# Designing a minibinder against a Demequina DUF6308 protein

The target, a DUF6308 family protein from Demequina or possibly one domain of it: MHTTSQEPTTLTVGDRDEAVSRLRHYFGTCECASPDSGAEFETIGHPWDKKSKVTTVSPGDLVALATLTSPVPGPAAVWMLDKHNLKKTEKLLRKIPVKAKIGTKSGTKLLKDGGPAAKLWDHWSQAPGFGPVSVSKLLARKRGKLVPAYGSVVAEQMDVGNPGEHWAAMQRLFTDGRRDLWVTAKQWRRAAGVDSLVSPLRVIDVVLWSRGTLPDGPPCATVRA

The starting binder, 81 residues long: SEAEAFLRSLEESSDPEAALAIIRDYATTSPPSSGSVDAAIAFVDLTLEALDRVAGPLMPDSPEYLKLRREALEDRRELSE

Predicted starting complex, target first:
């Protein structure tokens, strides 16, 4: 383990060809056999929710967490879907526009300590057995342009130790690091044939996860030739 | 360069369907390899110019033309923010 004081403060996300190959592998748009279950994270549950309710949490939202290896335990599901807890969830989600975007002034305000995203985090943390990884993933499911999904692989890639540092590092990446990054991620998404419901923030998350999980690149990197 | 090859292919194109296919391929396969804001803007502006000069007058109602144009305009706006 390298010392923390000497680690780089900026993260490279790689070039276009690397990023696109990693996205194709993860989302299953390459000719490889098996996409990651997370490829369905944004879309699972849509048949059950005829019109997505952007200011509430549905059973489909909870099922989505399982695709990222964070299945919701029964007591947490009961807590999350209880009418009284849902009322507070809905009140807080109404304060966070569905189109709110990381790397903007308004997005930064929404993510600050004491802001509505932090309050929603604290609210959901009360659910029994619903830890910070699960909380972050539910926020990312509901506000995927604003909140990154926290997990150990990406945390290691970004050299962060907790969800607060992760939010800060992702905010810096989209502001100070690469001001073009949001658009670049959209372009990579299109080049990889990935569904537009997958946010540019989620695109960068997958690229970082893939770099950590498959450091030598996916096996299908040269398939198109 | 990829931009020069793209422009050459467009010049050699003989019909609007072929031109639109060339623009689609450029937009989906040739985004900047690593970028500054300036490189991203140049790419999007060239895509928009090609769409407006070659496909727009001849295929204004094509769903693919409209989709590509909408995406490029959204990208251009976001790069200006």

The site centered on the target's R179 to R190, a mostly helical stretch, together with its R16. The binder's fourth helix set acidic side chains against target K186 and R190, while backbone around binder S30 hydrogen-bonded to target R16. All structures and binding changes here were predicted by computation, not observed. Every replacement was made in the binder, starting from the running best.

## Round 1: T28->I and S30->I

Predicted binding was much weaker with T28->I and S30->I. T28 had grazed target A191, and the backbone of S30 had hydrogen-bonded to target R16. The variant could not be placed reliably; bulky, branched isoleucines may have disturbed the turn out of helix 2.

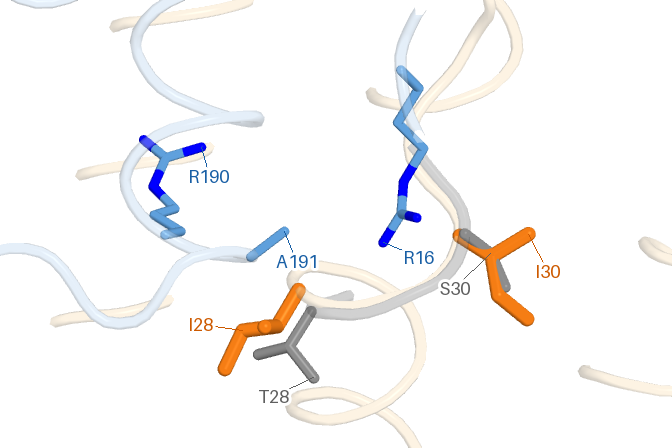
T28->I and S30->I with target R16, R190 and A191; old side chains are gray, new ones orange and target residues blue. These views use one predicted model apiece and draw its polar contacts as dashes; the text goes by what most predictions agree on, which may be fewer bonds.

## Round 2: T29->Q and S30->E

T29->Q with S30->E was computed to be unfavorable, leaving the binding position uncertain. Both original residues had bonded to target R16 through backbone. Glutamate can pair with arginine, but longer side chains perhaps suited this turn poorly.

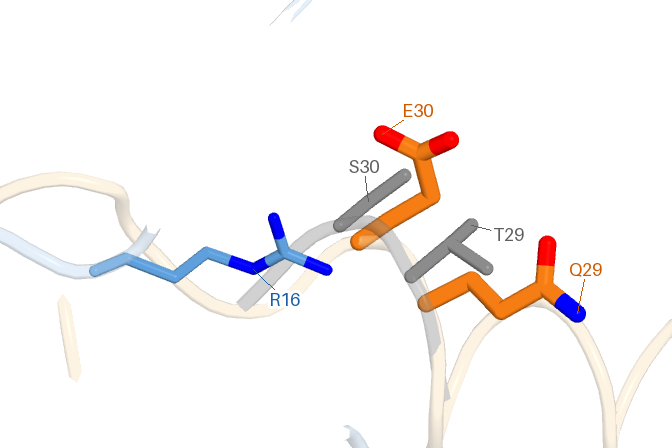
S30->E and T29->Q with target R16.

## Round 3: E74->S and E78->D

Computed binding went up sharply with E74->S and E78->D. Both helix 4 glutamates had formed salt bridges with target K186. S74 now hydrogen-bonded to it, while D78 kept the bridge, added one to target K101 and packed against target W182. Shorter side chains may have allowed a closer fit.

Elsewhere, binder E81 paired with target K101, and the backbone of binder G35 bonded to target D180. Binder T28 gained a backbone bond to target R16 as P31 lost contact with it. This became the running best.

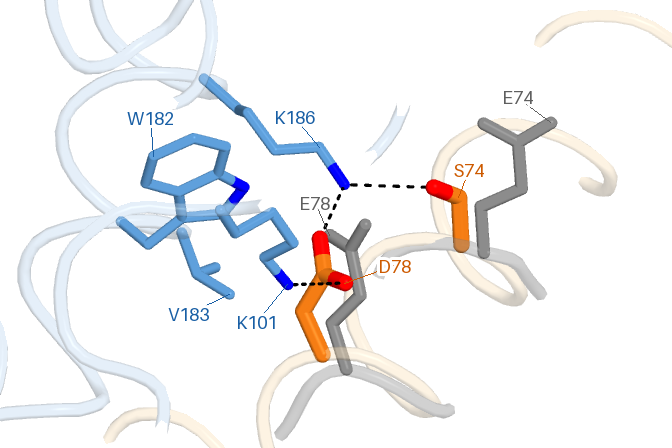
E78->D and E74->S with target K101, W182, V183 and K186.

## Round 4: T28->Q and S36->P

T28->Q plus S36->P was predicted to be very harmful. T28 had supplied the backbone bond to target R16, whereas loop residue S36 only brushed target D180. With no dependable model of the complex, the cause stayed unclear.

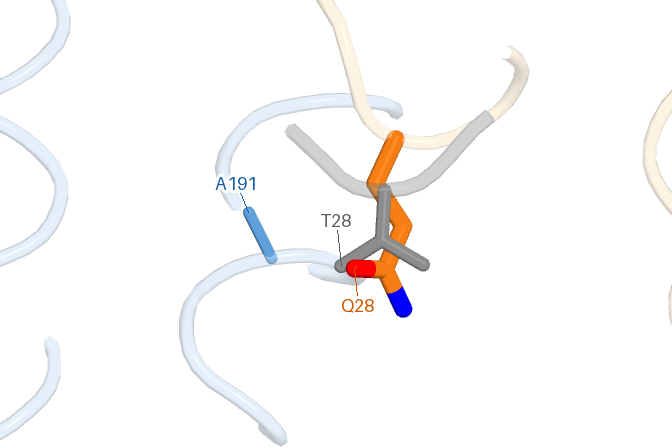
T28->Q with target A191.

## Round 5: E71->Q, D75->E, L79->Q and E81->I

Together, E71->Q, D75->E, L79->Q and E81->I made predicted binding far weaker. The charges that had paired with target R190 (from E71) and K101 (from E81) were removed. D75, which had bridged target K186 and R190, was lengthened, and L79, which had rested on target D180 and V183, became polar. Any of these could explain why no convincing complex emerged.

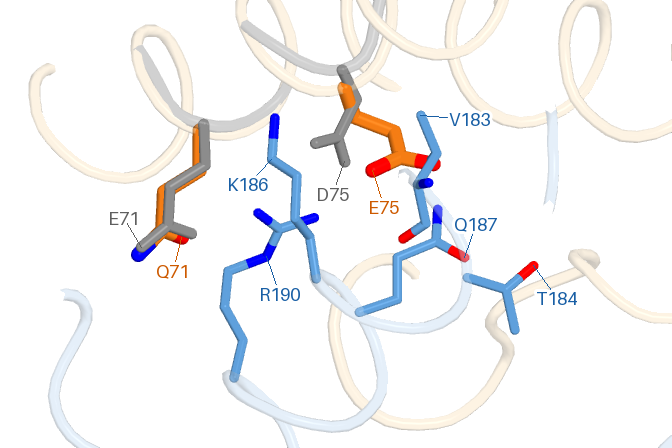
D75->E and E71->Q, overlaid on the earlier pose, with target V183, K186, Q187 and R190.

## Round 6: A27->L, T29->A, P31->D and S80->A

Computed binding dropped steeply after A27->L, T29->A, P31->D and S80->A. A27 and S80 had no lasting target contacts, T29 skimmed target R16, and P31 packed against target Q187. The variant's placement was uncertain, and these modest contacts do not explain so large a loss.

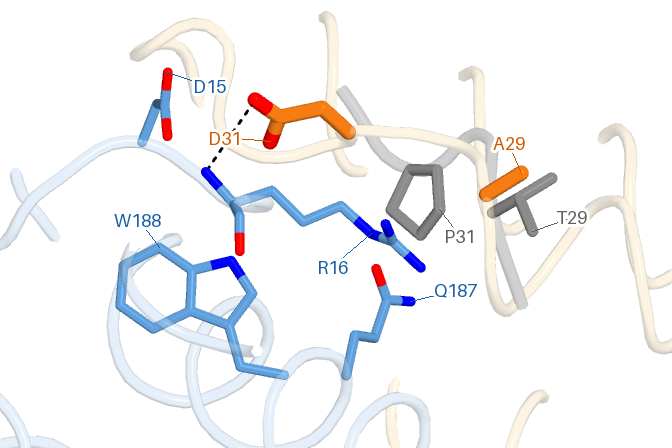
P31->D and T29->A with target D15, R16, Q187 and W188.

## Round 7: P31->I, D75->E, D78->L and E81->K

The set P31->I, D75->E, D78->L and E81->K was computed to be highly unfavorable, with no reliable docking. Leucine could not keep D78's salt bridges to target K101 and K186, and K81 would bring like charge toward K101. Lost charge pairing is a plausible cause, though the residues against target Q187 and R190 also changed.

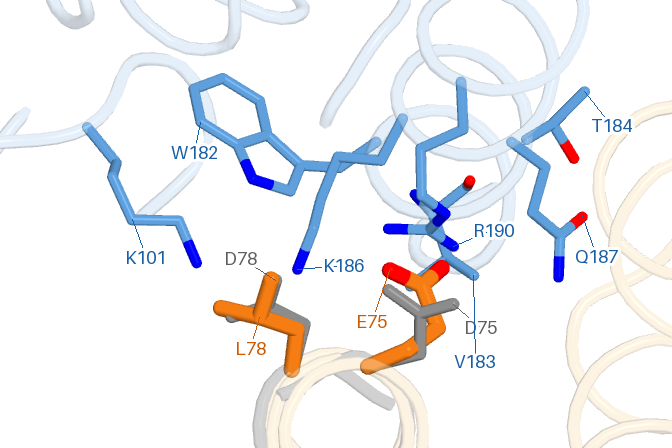
D78->L and D75->E, overlaid on the earlier pose, with target K101, W182, K186 and R190.

## Round 8: S34->G and S36->P

With S34->G and S36->P, predicted binding was much weaker. Loop residue S34 had hydrogen-bonded to target R178 and D180 and packed against T184; glycine only grazed target R179 and T184. P36 brushed target R178 instead of D180, and binder G35 lost its bond to D180. The loop apparently gave up its polar anchors without compensation.

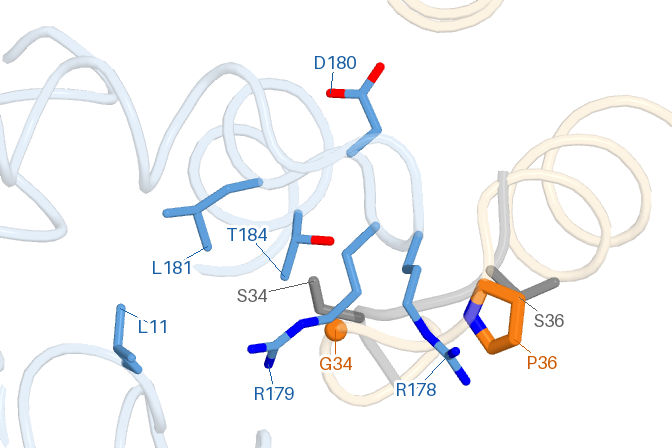
S34->G and S36->P with target R178, R179, D180 and T184.

## Round 9: F43->V and D75->N

F43->V with D75->N was predicted to be severely harmful, and the binder's position became doubtful. F43, in helix 3, had only light contact with target Q187. Asparagine resembles aspartate but lacks its charge, so losing the salt bridges to target K186 and R190 probably contributed.

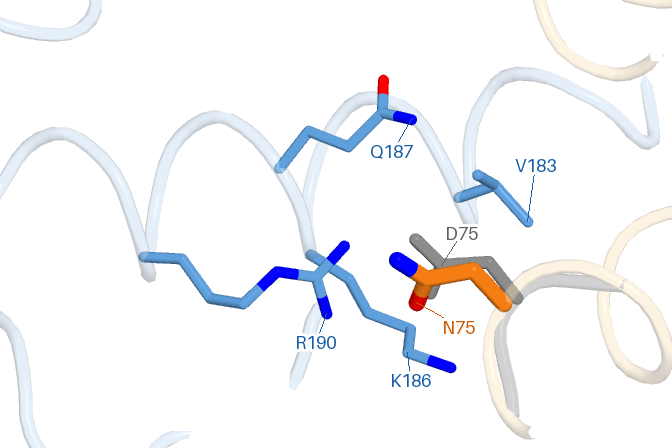
D75->N, overlaid on the earlier pose, with target V183, K186, Q187 and R190.

## Round 10: E71->P and L79->H

E71->P and L79->H sent computed binding far down, without a trustworthy complex. Proline removed the acid facing target R190 and may have distorted helix 4. Histidine is also a more polar partner than leucine for target V183.

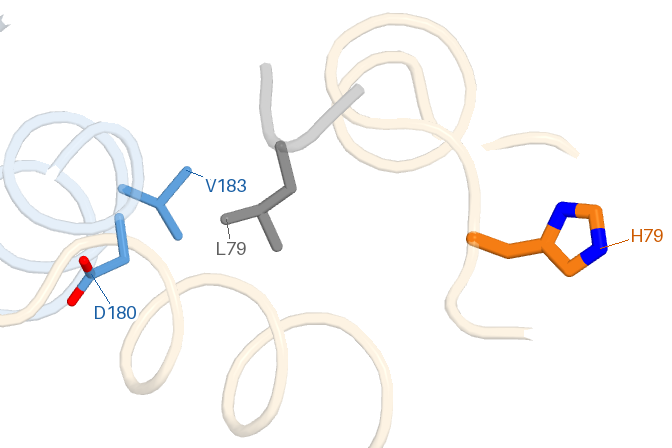
L79->H, overlaid on the earlier pose, with target D180 and V183.

## Round 11: F43->N and E71->A

The pairing of F43->N and E71->A was computed to be strongly unfavorable, and no clear binding mode appeared. Alanine suits a helix but cannot replace E71's salt bridge and packing with target R190. Losing the large F43 ring might also have loosened the binder's fold.

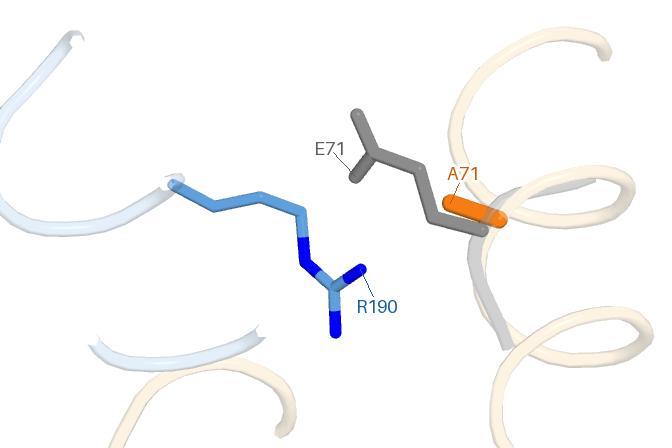
E71->A, overlaid on the earlier pose, with target R190.

## Round 12: T29->D and D75->F

Predicted binding became far weaker with T29->D and D75->F, and the fit was unresolved. T29 had hardly met target R16. The likelier problem was a bulky, uncharged ring where D75 had bridged target K186 and R190.

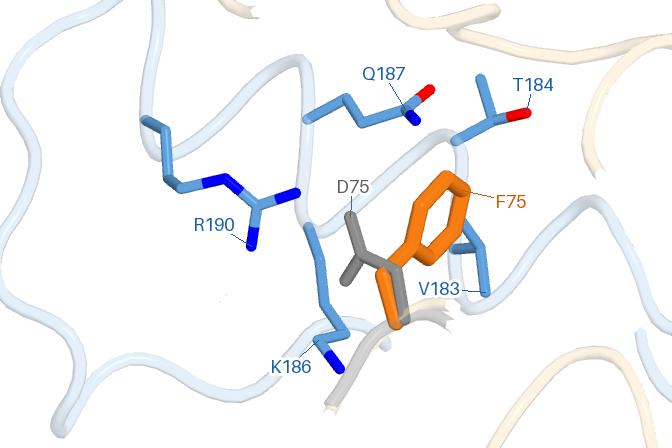
D75->F, overlaid on the earlier pose, with target V183, K186, Q187 and R190.

## Round 13: T29->M and E71->I

T29->M alongside E71->I was predicted to be very harmful, again without a credible placement. Isoleucine might pack along target R190 but cannot pair with its charge. Every variant lacking E71 had fared badly, although none changed it alone.

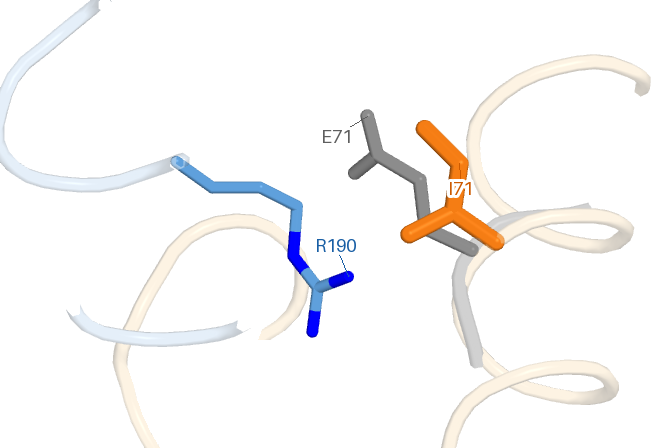
E71->I, overlaid on the earlier pose, with target R190.

## Round 14: Y26->F, P31->Y, S34->G and S36->P

Predicted binding was stronger with Y26->F, P31->Y, S34->G and S36->P. Position 26 had no lasting target contact before or after. Where P31 had packed only against target Q187, Y31 covered target V183, T184 and Q187 and hydrogen-bonded to D180. G34 traded serine's contacts for a backbone bond to target T184, and P36 lightly met target G177 to R179. Binder G35 now bonded to the backbone of target D180, while binder D75 and D78 gained hydrogen bonds to target Q187 and W182, respectively.

The same G34 and P36 had fared badly in round 8, so the difference lay in adding F26 and Y31. Tyrosine's contacts make it the likelier contributor. This became the running best.

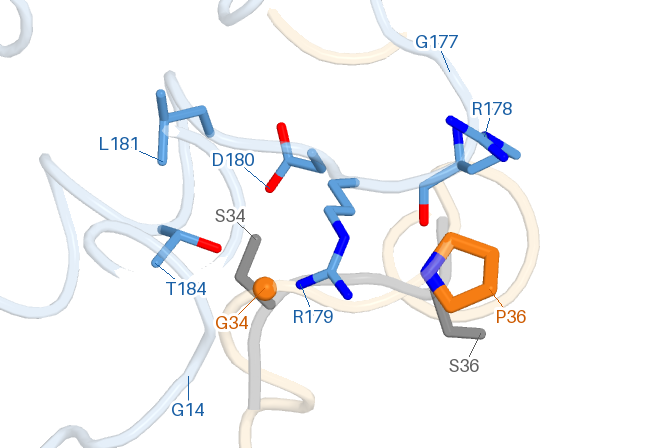
S34->G and S36->P with target G177, R178, R179, D180 and T184.

## Round 15: A27->L and A40->P

Computed binding went down heavily with A27->L and A40->P, leaving no reliable arrangement. The alanines had only skimmed target Q187 and D180, respectively. Leucine may have crowded its surroundings, or proline disrupted helix 3.

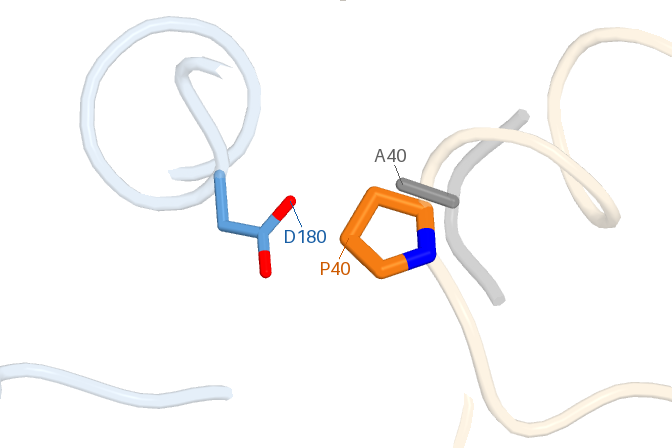
A40->P with target D180.

## Round 16: E2->S and A40->G

E2->S with A40->G was predicted to be helpful. Position 2, in helix 1, had no persistent target contact in either design, and G40 lost alanine's slight touch on target D180. Binder P36 now packed against target R178. Removing a methyl group perhaps let the nearby loop settle, but the contacts explain little. This became the running best.

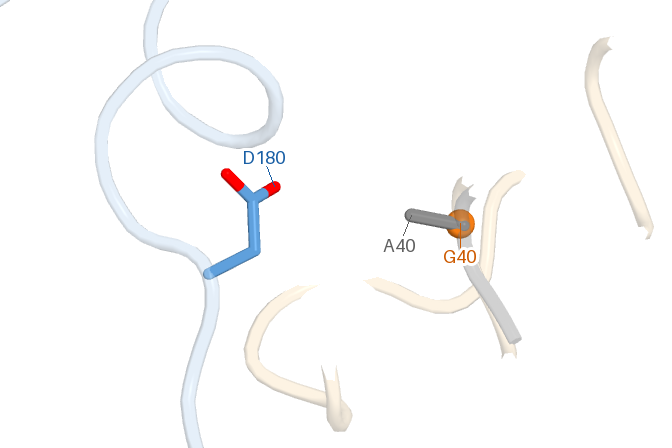
A40->G with target D180.

## Round 17: Y31->F, G34->S, V37->I and D78->W

Y31->F, G34->S, V37->I and D78->W were together computed to be highly unfavorable, and the complex could not be modelled with confidence. Phenylalanine lacked the hydroxyl for bonding to target D180, and tryptophan lacked the charge for target K101 and K186. Serine and isoleucine added bulk where G34 had bonded to target T184 and V37 had nestled against target G177 and D180. The individual effects could not be separated.

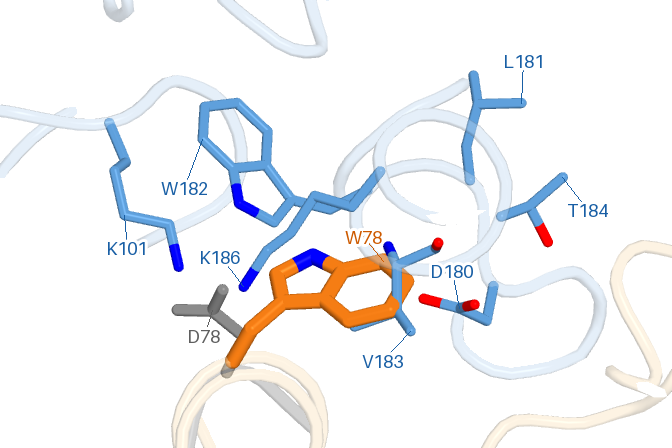
D78->W, overlaid on the earlier pose, with target K101, W182, V183 and K186.

## What this target wants from a binder

The best design came from round 16 and carried the replacements of rounds 3, 14 and 16. Its predicted binding was much stronger than the start's, with a confidently modelled interface.

Final sequence: SSAEAFLRSLEESSDPEAALAIIRDFATTSYPSGGPVDAGIAFVDLTLEALDRVAGPLMPDSPEYLKLRREALSDRRDLSE

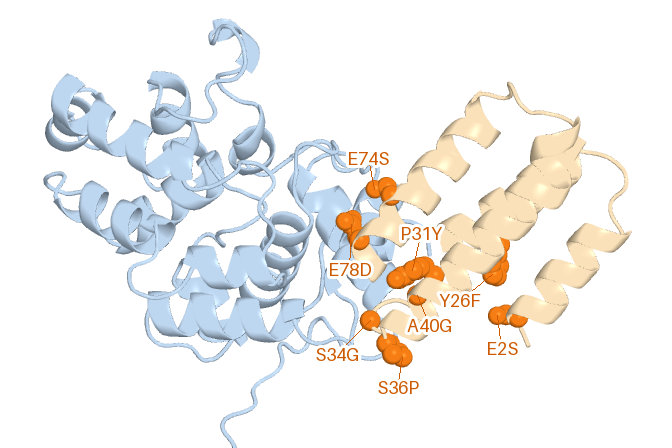
The final complex, with the target pale blue, the binder pale orange and side chains that differ from the start as orange spheres.

The predictions favor an acidic face on the binder's helix 4: E71 for target R190, short D75 for K186 and R190, short D78 for K101 and K186, and E81 for K101. Beside these, small polar S74 hydrogen-bonds to target K186, and hydrophobic L79 covers target V183.

They also favor a close-fitting binder loop. Y31 offers a ring to target V183, T184 and Q187 and a hydroxyl to D180, while S33 bonds to target W188 and P36 packs against target R178. Binder T28, G34, G35 and V37 use backbone to reach target R16, T184, D180 and G177, respectively.

The predictions argue against neutralizing or enlarging the helix 4 acids at 71, 75 and 78, placing proline within helices 3 or 4, and adopting G34 and P36 without the accompanying F26 and Y31. Because replacements always came in groups, these preferences remain inferences about combinations.